# Substitutions in a nanobody designed against a molybdopterin synthase sulfur carrier subunit

The target was the molybdopterin synthase sulfur carrier subunit from Betaproteobacteria.

Target sequence: MKIRILFFASLREQLGTGAEEIELPADVATVSALRAHLKARGGAYAKAFADKSLVRIAVNQEMVSPADAVKQGDEVAFFPPVTGG

Starting nanobody, numbered sequentially along the chain: DVQLVESGGGLVQPGGSLRLSCAYSGSIDYLFAVDWYRQAPGKERELVAGIRNGYGDRADSTNYADSVKGRFTISRDSAKNTVYLQMNSLKPEDTAVYYCNAKVLVRGQLGHYWGQGTQVTVSS

The two are predicted to dock like this:
Amino acid sequence: MKIRILFFASLREQLGTGAEEIELPADVATVSALRAHLKARGGAYAKAFADKSLVRIAVNQEMVSPADAVKQGDEVAFFPPVTGG
Amino acid sequence: DVQLVESGGGLVQPGGSLRLSCAYSGSIDYLFAVDWYRQAPGKERELVAGIRNGYGDRADSTNYADSVKGRFTISRDSAKNTVYLQMNSLKPEDTAVYYCNAKVLVRGQLGHYWGQGTQVTVSS
């Protein structure tokens, strides 16, 4: 399964990239599984996607829940929430 | 605030052409996509064309409804904060109010915004 991922704001800075295309194993088919897959890369990814980290996720320009599906050709955006006001 | 303003609508004869503009403004962190929809009297609003921002060095990607493919072209001029819909070979069934919709990131929030619409009338 091939998807496009985008990183914004402090995530983009922390990870050193704004976009990539990624090939996923067949068992990585949900938003939560995708987040765990990225966390498993280690390094900056392990820190950015640590369980305590507040990261918002959109699939194809719609906000999603952890159980929602990720499909072939999806665009998945990761961005931090607004702090304060 | 994010604002979208459509323009370029009007009356045109069958076979004619129009170019619609969707000018977007406001404190936008990232523009994901702009879509053109249309709604004819008594009908549901339908997707006409869409353009997805090609982040970084990637080219934008486009999609079209079957009814307009080959006749309409969507494009973006990021320097002017404007998306265009070039409509050629217009038919009476293209008569509708045309709306743009933008999907944007604003201060860590995903937002969907609509313009007010512009009327296109194709009649002899």
């Amino acid at each position: 399964m091939k998807i496009r991922i985008l990183f914004f704001a402090s995530l983009r800075e922390q990870l050193g990239t704004g976009a990539e295309e990624i090939e996923l194993p067949a068992d990585v088919a949900t938003v939560s599984a995708l987040r765990a897959h990225l966390k498993a890369r280690g390094g900056a990814y392990a820190k950015a996607f640590a369980d305590k980290s507040l990261v918002r996720i959109a699939v194809n320009q719609e906000m999603v829940s952890p159980a929602d599906a990720v499909k072939q050709g999806d665009e998945v955006a990761f961005f931090p929430p607004v702090t304060g006001g | 605030d994010v604002q979208l303003v459509e323009s370029g609508g009007g009356l045109v004869q069958p076979g004619g052409s129009l170019r619609l503009s969707c000018a977007y403004s406001g404190s936008i962190d990232y523009l994901f996509a702009v879509d053109w929809y249309r709604q004819a009297p008594g009908k549901e609003r339908e997707l006409v064309a869409g353009i997805r921002n090609g982040y970084g060095d990637r080219a934008d990607s486009t999609n079209y409804a079957d009814s307009v493919k080959g006749r309409f072209t969507i494009s973006r001029d990021s320097a002017k904060n404007t998306v265009y819909l070039q409509m050629n070979s217009l038919k009476p069934e293209d008569t509708a109010v045309y709306y743009c919709n933008a999907k944007v990131l604003v201060r860590g929030q995903l937002g969907h915004y609509w313009g007010q619409g512009t009327q296109v009338t194709v009649s002899s």

All structures and binding effects described here were inferred by computation, and none was observed experimentally.

## CDR1 and CDR2

Variant Y30Q was predicted to be affinity-lowering relative to the starting nanobody, the first incumbent. The substitution exchanged an aromatic ring in CDR1 for a flexible polar amide. Neither sequence could be placed reliably on the target, so no contact explained the difference, and Y30 was retained.

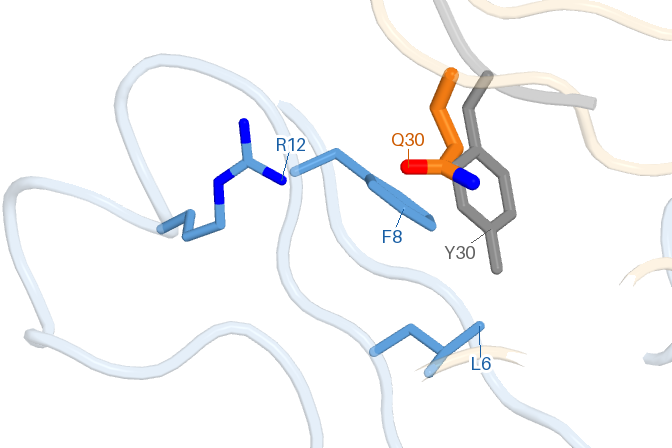
Y30Q near target L6, F8 and R12, with the old side chain in gray, the new one in orange and target residues in blue. Only one of the repeated predictions is pictured each time, with dashes for its possible hydrogen bonds; the text goes by what most predictions agree on, which may be fewer bonds.

Swapping in Y55L was expected to leave the nanobody a weaker binder than the incumbent. Leucine kept a hydrophobic side chain at this CDR2 position but lacked the ring and hydroxyl of tyrosine. The binding mode again remained unresolved, and the starting sequence stood.

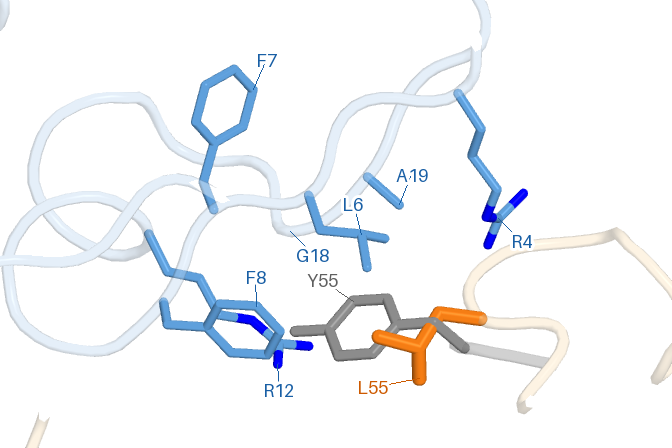
Y55L with target R4, L6, F7, F8, R12, G18 and A19.

With G56E applied, predicted binding was enhanced, and a well-defined complex emerged. The new CDR2 glutamate formed a salt bridge with R12, on a target helix, and lay against target G18 and A19. Glycine had offered no side chain for either interaction, so the charge pair plausibly helped to fix the loop in place. G56E became the incumbent.

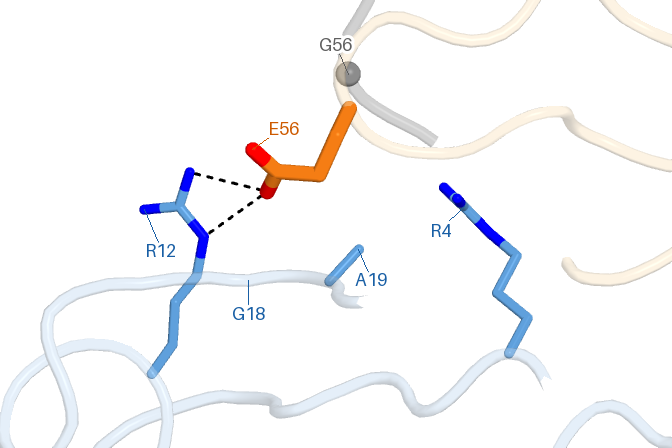
G56E with target R4, R12, G18 and A19.

The G54F/R58K design was computed to bind far less tightly than the incumbent. Binder G54 had made a backbone hydrogen bond to R4, on a target strand. Binder R58 had rested against the same arginine, despite their like charges, while forming a salt bridge with target E21. The variant had no dependable placement. A bulky ring may have crowded the CDR2 loop, but the two substitutions could not be assessed separately, and both were dropped.

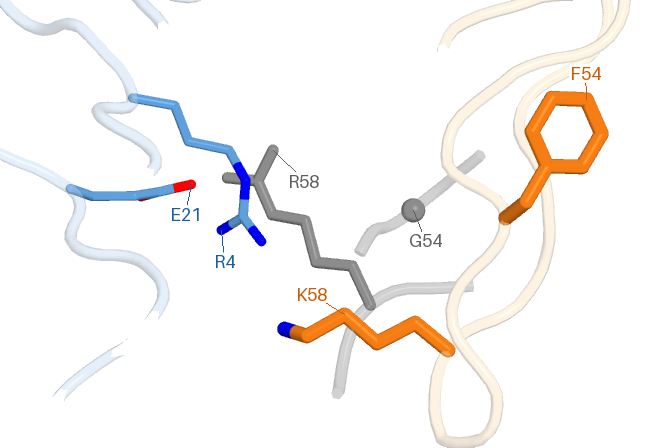
G54F/R58K laid onto the earlier design's pose, with target R4 and E21.

When E56G/Q109E/H112P was made, modelled recognition of the target deteriorated. Reverting position 56 removed the partner of target R12. In CDR3, Q109 had only grazed target R56 and F79, whereas H112 had hydrogen-bonded to the backbone of target Q61. The complex became uncertain again, as it had been before E56 was introduced, although the CDR3 changes may also have contributed. The incumbent was kept.

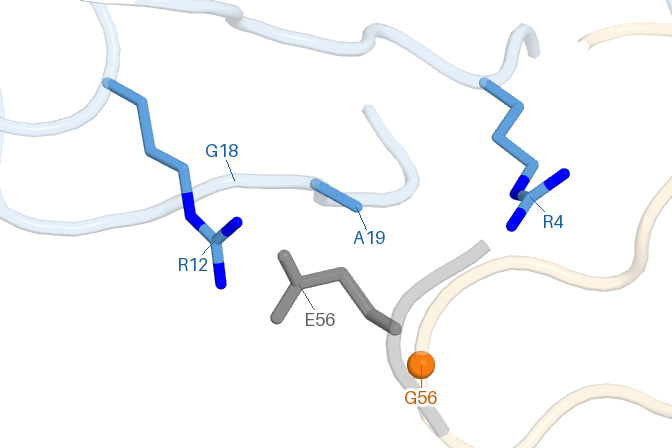
The E56G substitution of this design, with target R4, R12, G18 and A19.

The binder carrying G54S was predicted to underperform the incumbent by a wide margin. The backbone hydrogen bond from position 54 to target R4 gave way to an unresolved interface. Because even a small side chain was so costly on its own, the loop probably needed either the backbone angles or the close approach that glycine allows. G54 was retained.

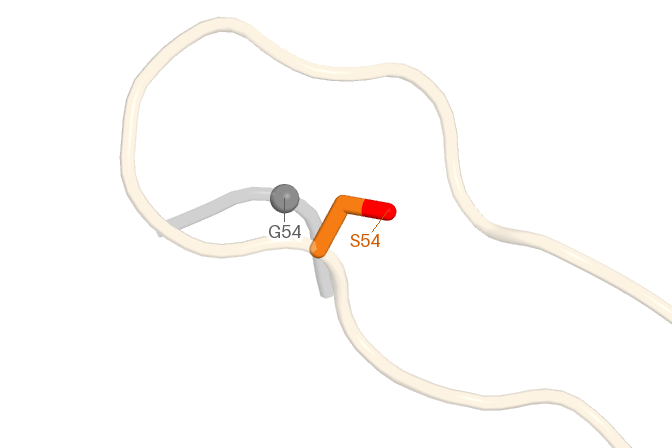
G54S, with no target residue close enough to be drawn.

## Nonpolar contacts in CDR3 and CDR1

Variant Q109F was classed by the prediction as affinity-enhancing. In place of glutamine's marginal contacts with target R56 and F79, the phenyl ring settled against M63 in a target loop. Methionine is a good partner for aromatic rings, and this nonpolar contact probably accounted for the gain. The hydrogen bond from binder G54 to target R4 disappeared, which suggested that this bond was dispensable. G56E/Q109F became the incumbent.

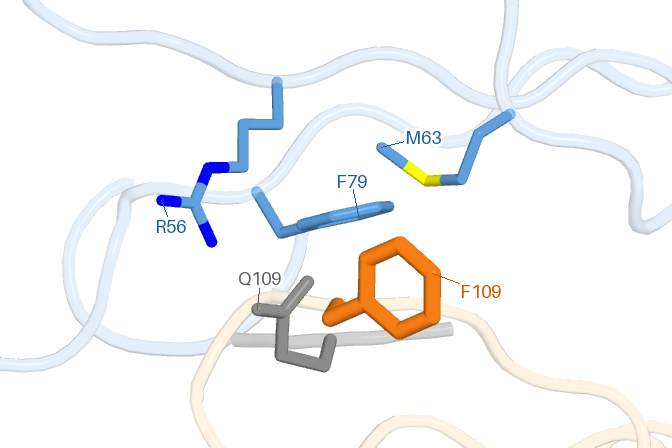
Q109F with target R56, M63 and F79.

Introducing F32M was expected to make the nanobody a weaker binder. F32, in CDR1, had touched target F8, Q61 and A77, and methionine reached F8 and Q61 but not A77. The narrower, more flexible side chain may have filled this site less completely in this background. The substitution was not adopted.

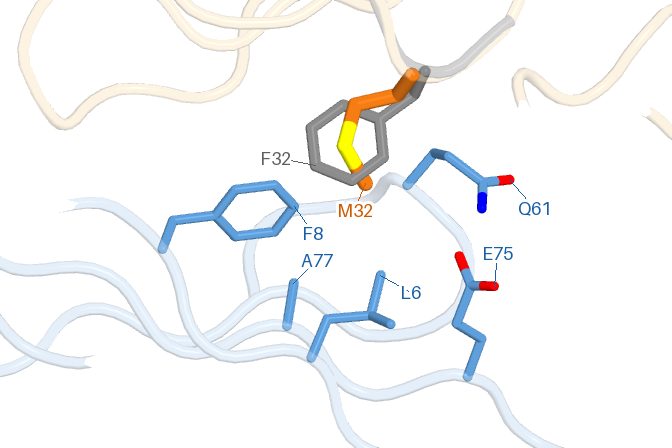
F32M with target L6, F8, Q61, E75 and A77.

## The CDR2 tip and CDR3

With Y55F applied, predicted binding was greatly reduced. Binder Y55 had lain against target L6, F8 and G18, with a backbone hydrogen bond to R4 and another hydrogen bond to the backbone of F7. Phenylalanine kept the nonpolar contacts and added A19, but made neither bond. Elsewhere, binder G54 regained its bond to target R4, while E56 lost contact with target G18 and H112 with target E62. The hydroxyl appeared to help position the loop in this background, and the incumbent stood.

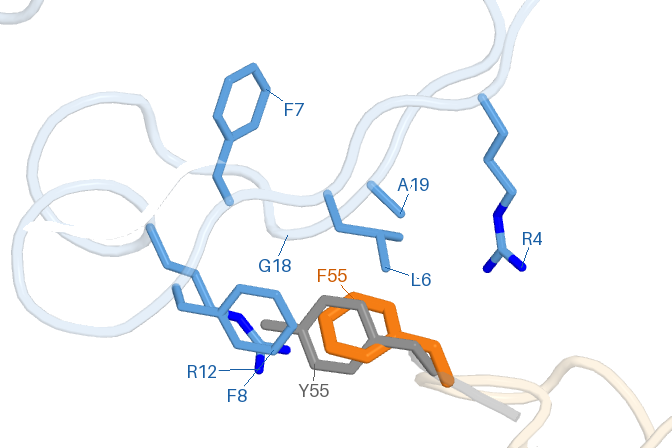
Y55F with target R4, L6, F7, F8, R12, G18 and A19.

The Y55D design was computed to bind much less tightly than the incumbent, and its position on the target could not be established. Aspartate removed the ring that had covered target L6 and F8 and put a charge in its place. Desolvating a carboxylate against such a nonpolar surface would be costly. Y55 was again retained.

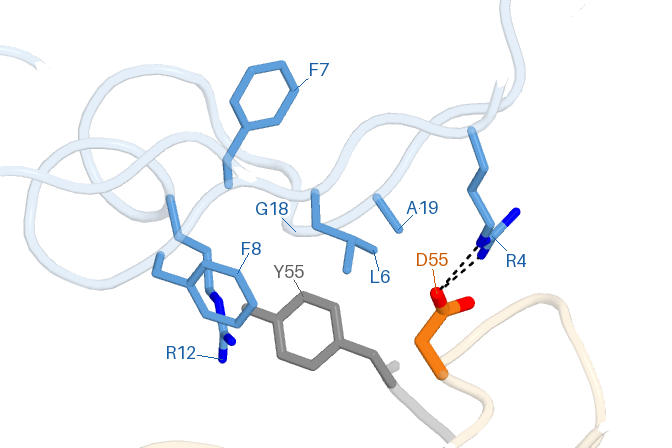
Y55D with target R4, L6, F7, F8, R12, G18 and A19.

When E56R was made, modelled recognition deteriorated sharply. The substitution placed a positive side chain where glutamate had paired with target R12 and touched G18 and A19, and no reliable complex remained. Repulsion between the arginines was a likely cause. Together with the results for glycine, this supported an acidic residue at position 56, and E56 stayed.

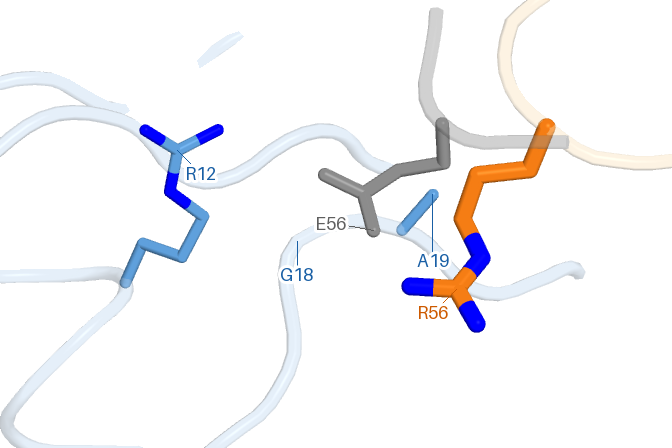
E56R with target R12, G18 and A19.

The binder carrying R107L/H112W was predicted to fall far short of the incumbent. Binder R107 had made only glancing contact with target R56 and V82, whereas H112 had bonded to the backbone of target Q61 and rested against E62. With both CDR3 residues made hydrophobic, the binding mode was undetermined. Loss of the histidine contacts may have mattered, but neither substitution was tested alone, and neither was kept.

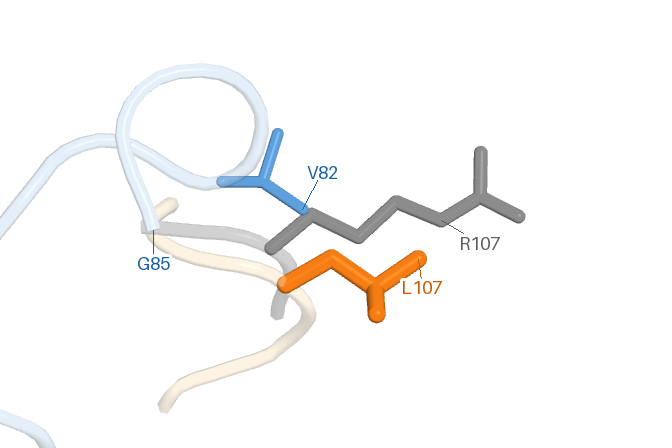
The R107L substitution of this design, with target V82 and G85.

Variant Y55F/R107D was predicted to be affinity-enhancing. F55 still covered target L6 and F8, without tyrosine's hydrogen bonds or its contact with G18. D107 replaced the slight contacts of arginine with a backbone hydrogen bond to T83, in the target's C-terminal tail. Further hydrogen bonds appeared from binder Y30 to the backbone of target A9, from G54 to target R4, and from E56 to the backbone of target G18.

Since Y55F alone had been strongly unfavorable, R107D evidently made the difference in this pairing, perhaps by removing a positive charge near target R56 and letting CDR3 settle against the tail. Both substitutions joined G56E and Q109F in the incumbent.

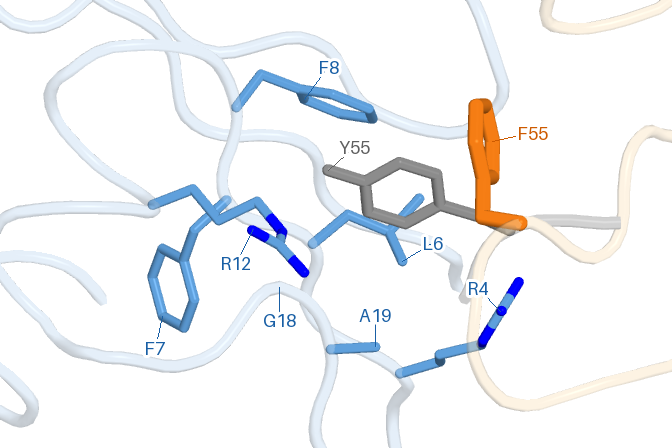
The Y55F substitution of this design, with target R4, L6, F7, F8, R12, G18 and A19.

## CDR1 and the neighboring loops

Swapping in L31P/R58Y/H112S was expected to leave a far weaker binder. L31 had made no persistent contact with the target, although proline could have distorted CDR1. The other substitutions removed the arginine that paired with target E21 and the histidine that met target Q61 and E62. The resulting complex was too uncertain to apportion the loss, and all three were discarded.

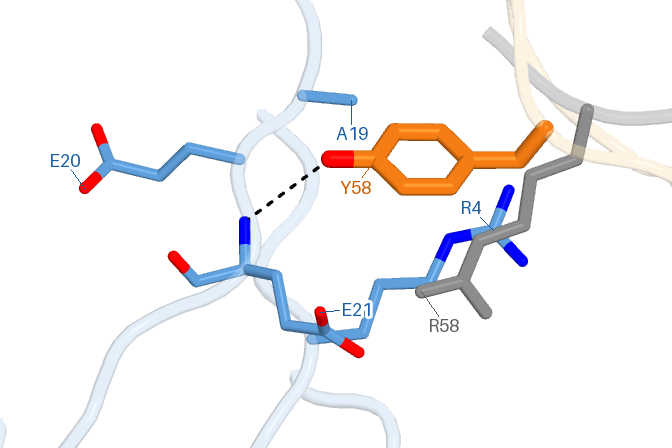
The R58Y substitution of this design, with target R4, A19, E20 and E21.

With F32M/V104I applied, predicted binding was roughly maintained. Of the target residues that F32 had touched, M32 kept F8 and gave up Q61 and A77, while binder A33 came into contact with Q61. Position 104, in CDR3, did not steadily engage the target as either valine or isoleucine. Binder E56 lost a hydrogen bond to the backbone of target A19, and D57 lost a salt bridge with target R4. The contacts did not explain why F32M was tolerated here, and the incumbent was unchanged.

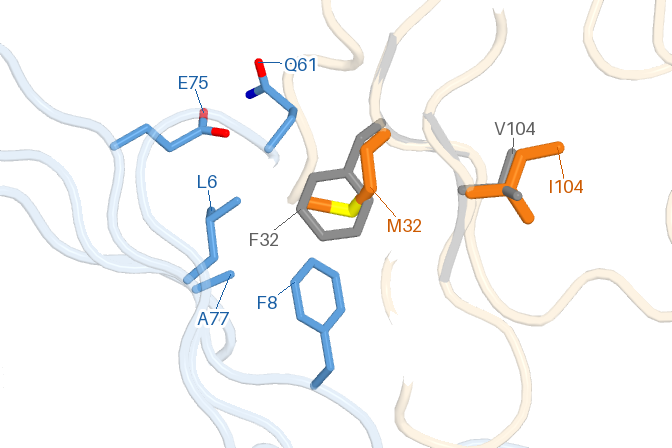
F32M/V104I with target L6, F8, Q61, E75 and A77.

The D29T/R58W design was computed to bind far less tightly than the incumbent. Binder D29 had lain against target T83 and hydrogen-bonded to both T83 and the backbone of G84, whereas threonine kept only the bond to T83. W58 spread across target R4, L6, A19 and E20 but lacked the salt bridge with E21. Binder F55 gained contact with target A19, while the bonds from Y30 to target A9, G54 to target R4 and E56 to target G18 were lost. The added nonpolar contact apparently did not offset the polar losses, and the pair was rejected.

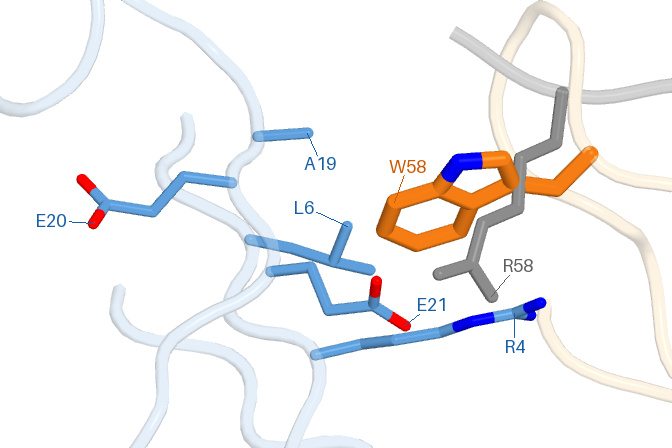
The R58W substitution of this design, with target R4, L6, A19, E20 and E21.

When D29T/G54L/L110Q was made, modelled recognition declined steeply, and the nanobody could no longer be located with confidence. Besides altering the residue that held the target's tail, the design put a polar amide in place of CDR3 L110, which had contacted target A58, Q61 and M63. It also replaced G54, which had not tolerated even serine. Any of these changes could have contributed, and none was carried forward.

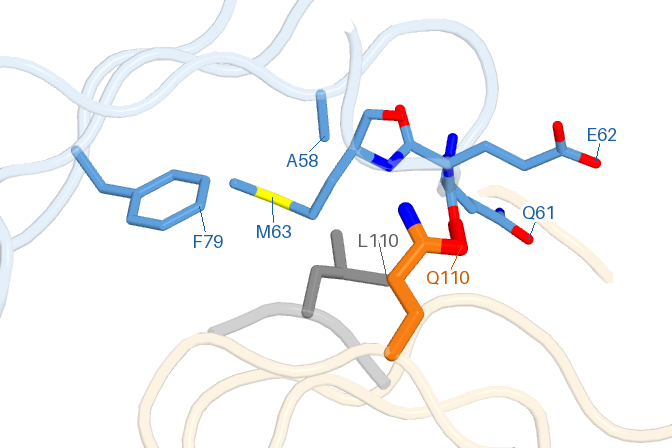
The L110Q substitution of this design, with target A58, Q61, E62, M63 and F79.

The binder carrying A33K was predicted to underperform the incumbent greatly. A33, in CDR1, had no lasting contact with the target, yet lysine there left the interface unresolved. The long, charged side chain may not have fitted the local arrangement of this background, though the contacts offered no direct explanation. The incumbent was retained.

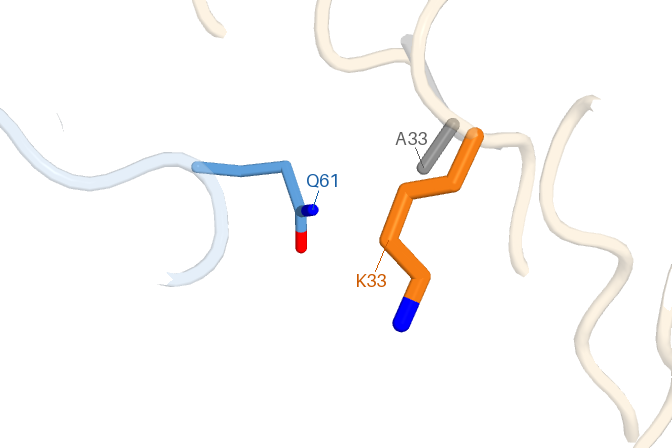
A33K beside target Q61.

Variant F32M/A33K/L105I was classed by the prediction as affinity-enhancing. M32 touched target F8 but no longer Q61 or A77, and K33 now lay against Q61. In CDR3, I105 met target F8, F79 and T83, as leucine had. Binder Y30 gained contact with target T83, and R52 with target E75. Binder E56 lost its bonds to the backbone of target G18 and A19, and D57 its salt bridge with target R4.

F32M and A33K had each been unfavorable alone, so their effects seemed to depend on context. Methionine may have made room for lysine beside Q61, but a contribution from L105I could not be separated. All three were adopted.

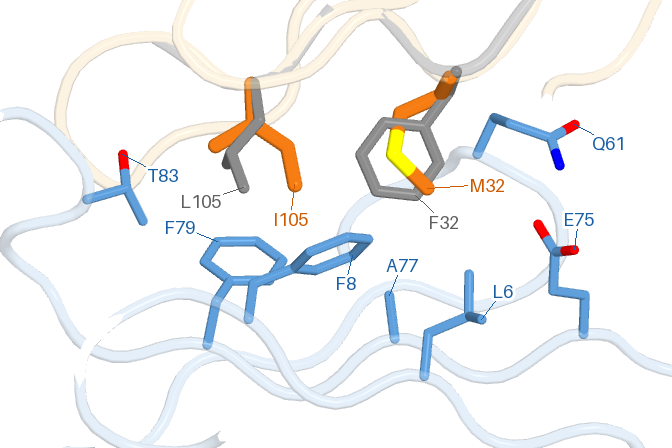
The F32M and L105I substitutions of this design, with target L6, F8, Q61, E75, A77, F79 and T83.

## The complex as a whole

The best design overall was F32M/A33K/Y55F/G56E/L105I/R107D/Q109F. It had a confidently modelled interface and was predicted to bind far better than the starting nanobody.

Final sequence: DVQLVESGGGLVQPGGSLRLSCAYSGSIDYLMKVDWYRQAPGKERELVAGIRNGFEDRADSTNYADSVKGRFTISRDSAKNTVYLQMNSLKPEDTAVYYCNAKVIVDGFLGHYWGQGTQVTVSS

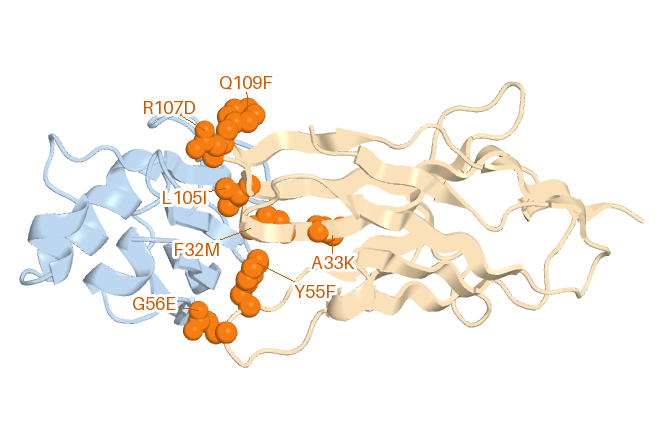
The final complex, with the target in pale blue, the binder in pale orange and side chains that differ from the start as orange spheres.

## What the target wants from a binder

The predictions favored nonpolar coverage of the target's strand residues L6, F8 and F79, supplied by binder Y30, M32, F55 and I105, with an aromatic ring preferred at position 55. Target M63 suited the hydrophobic pair F109 and L110. The clearest charge preference was for an acid at position 56, opposite target R12, and binder R52 formed a further salt bridge with target E75.

The target's loops were held largely through hydrogen bonds. Binder D29, D107 and G108 engaged T83, D29 also reached G84, and G108 also bonded to target R56. Binder H112 bonded to the backbone of target Q61, which was flanked by K33, K103 and L110.

The predictions disfavored any tested replacement of G54, a positive charge at position 56, and leucine or aspartate at position 55. Every design that altered D29, R58, L110 or H112 also fared worse, although none changed these residues singly. F55, M32 and K33 were favored only in combination with other substitutions, so the predictions supported keeping F55 with D107, and M32 and K33 together with I105.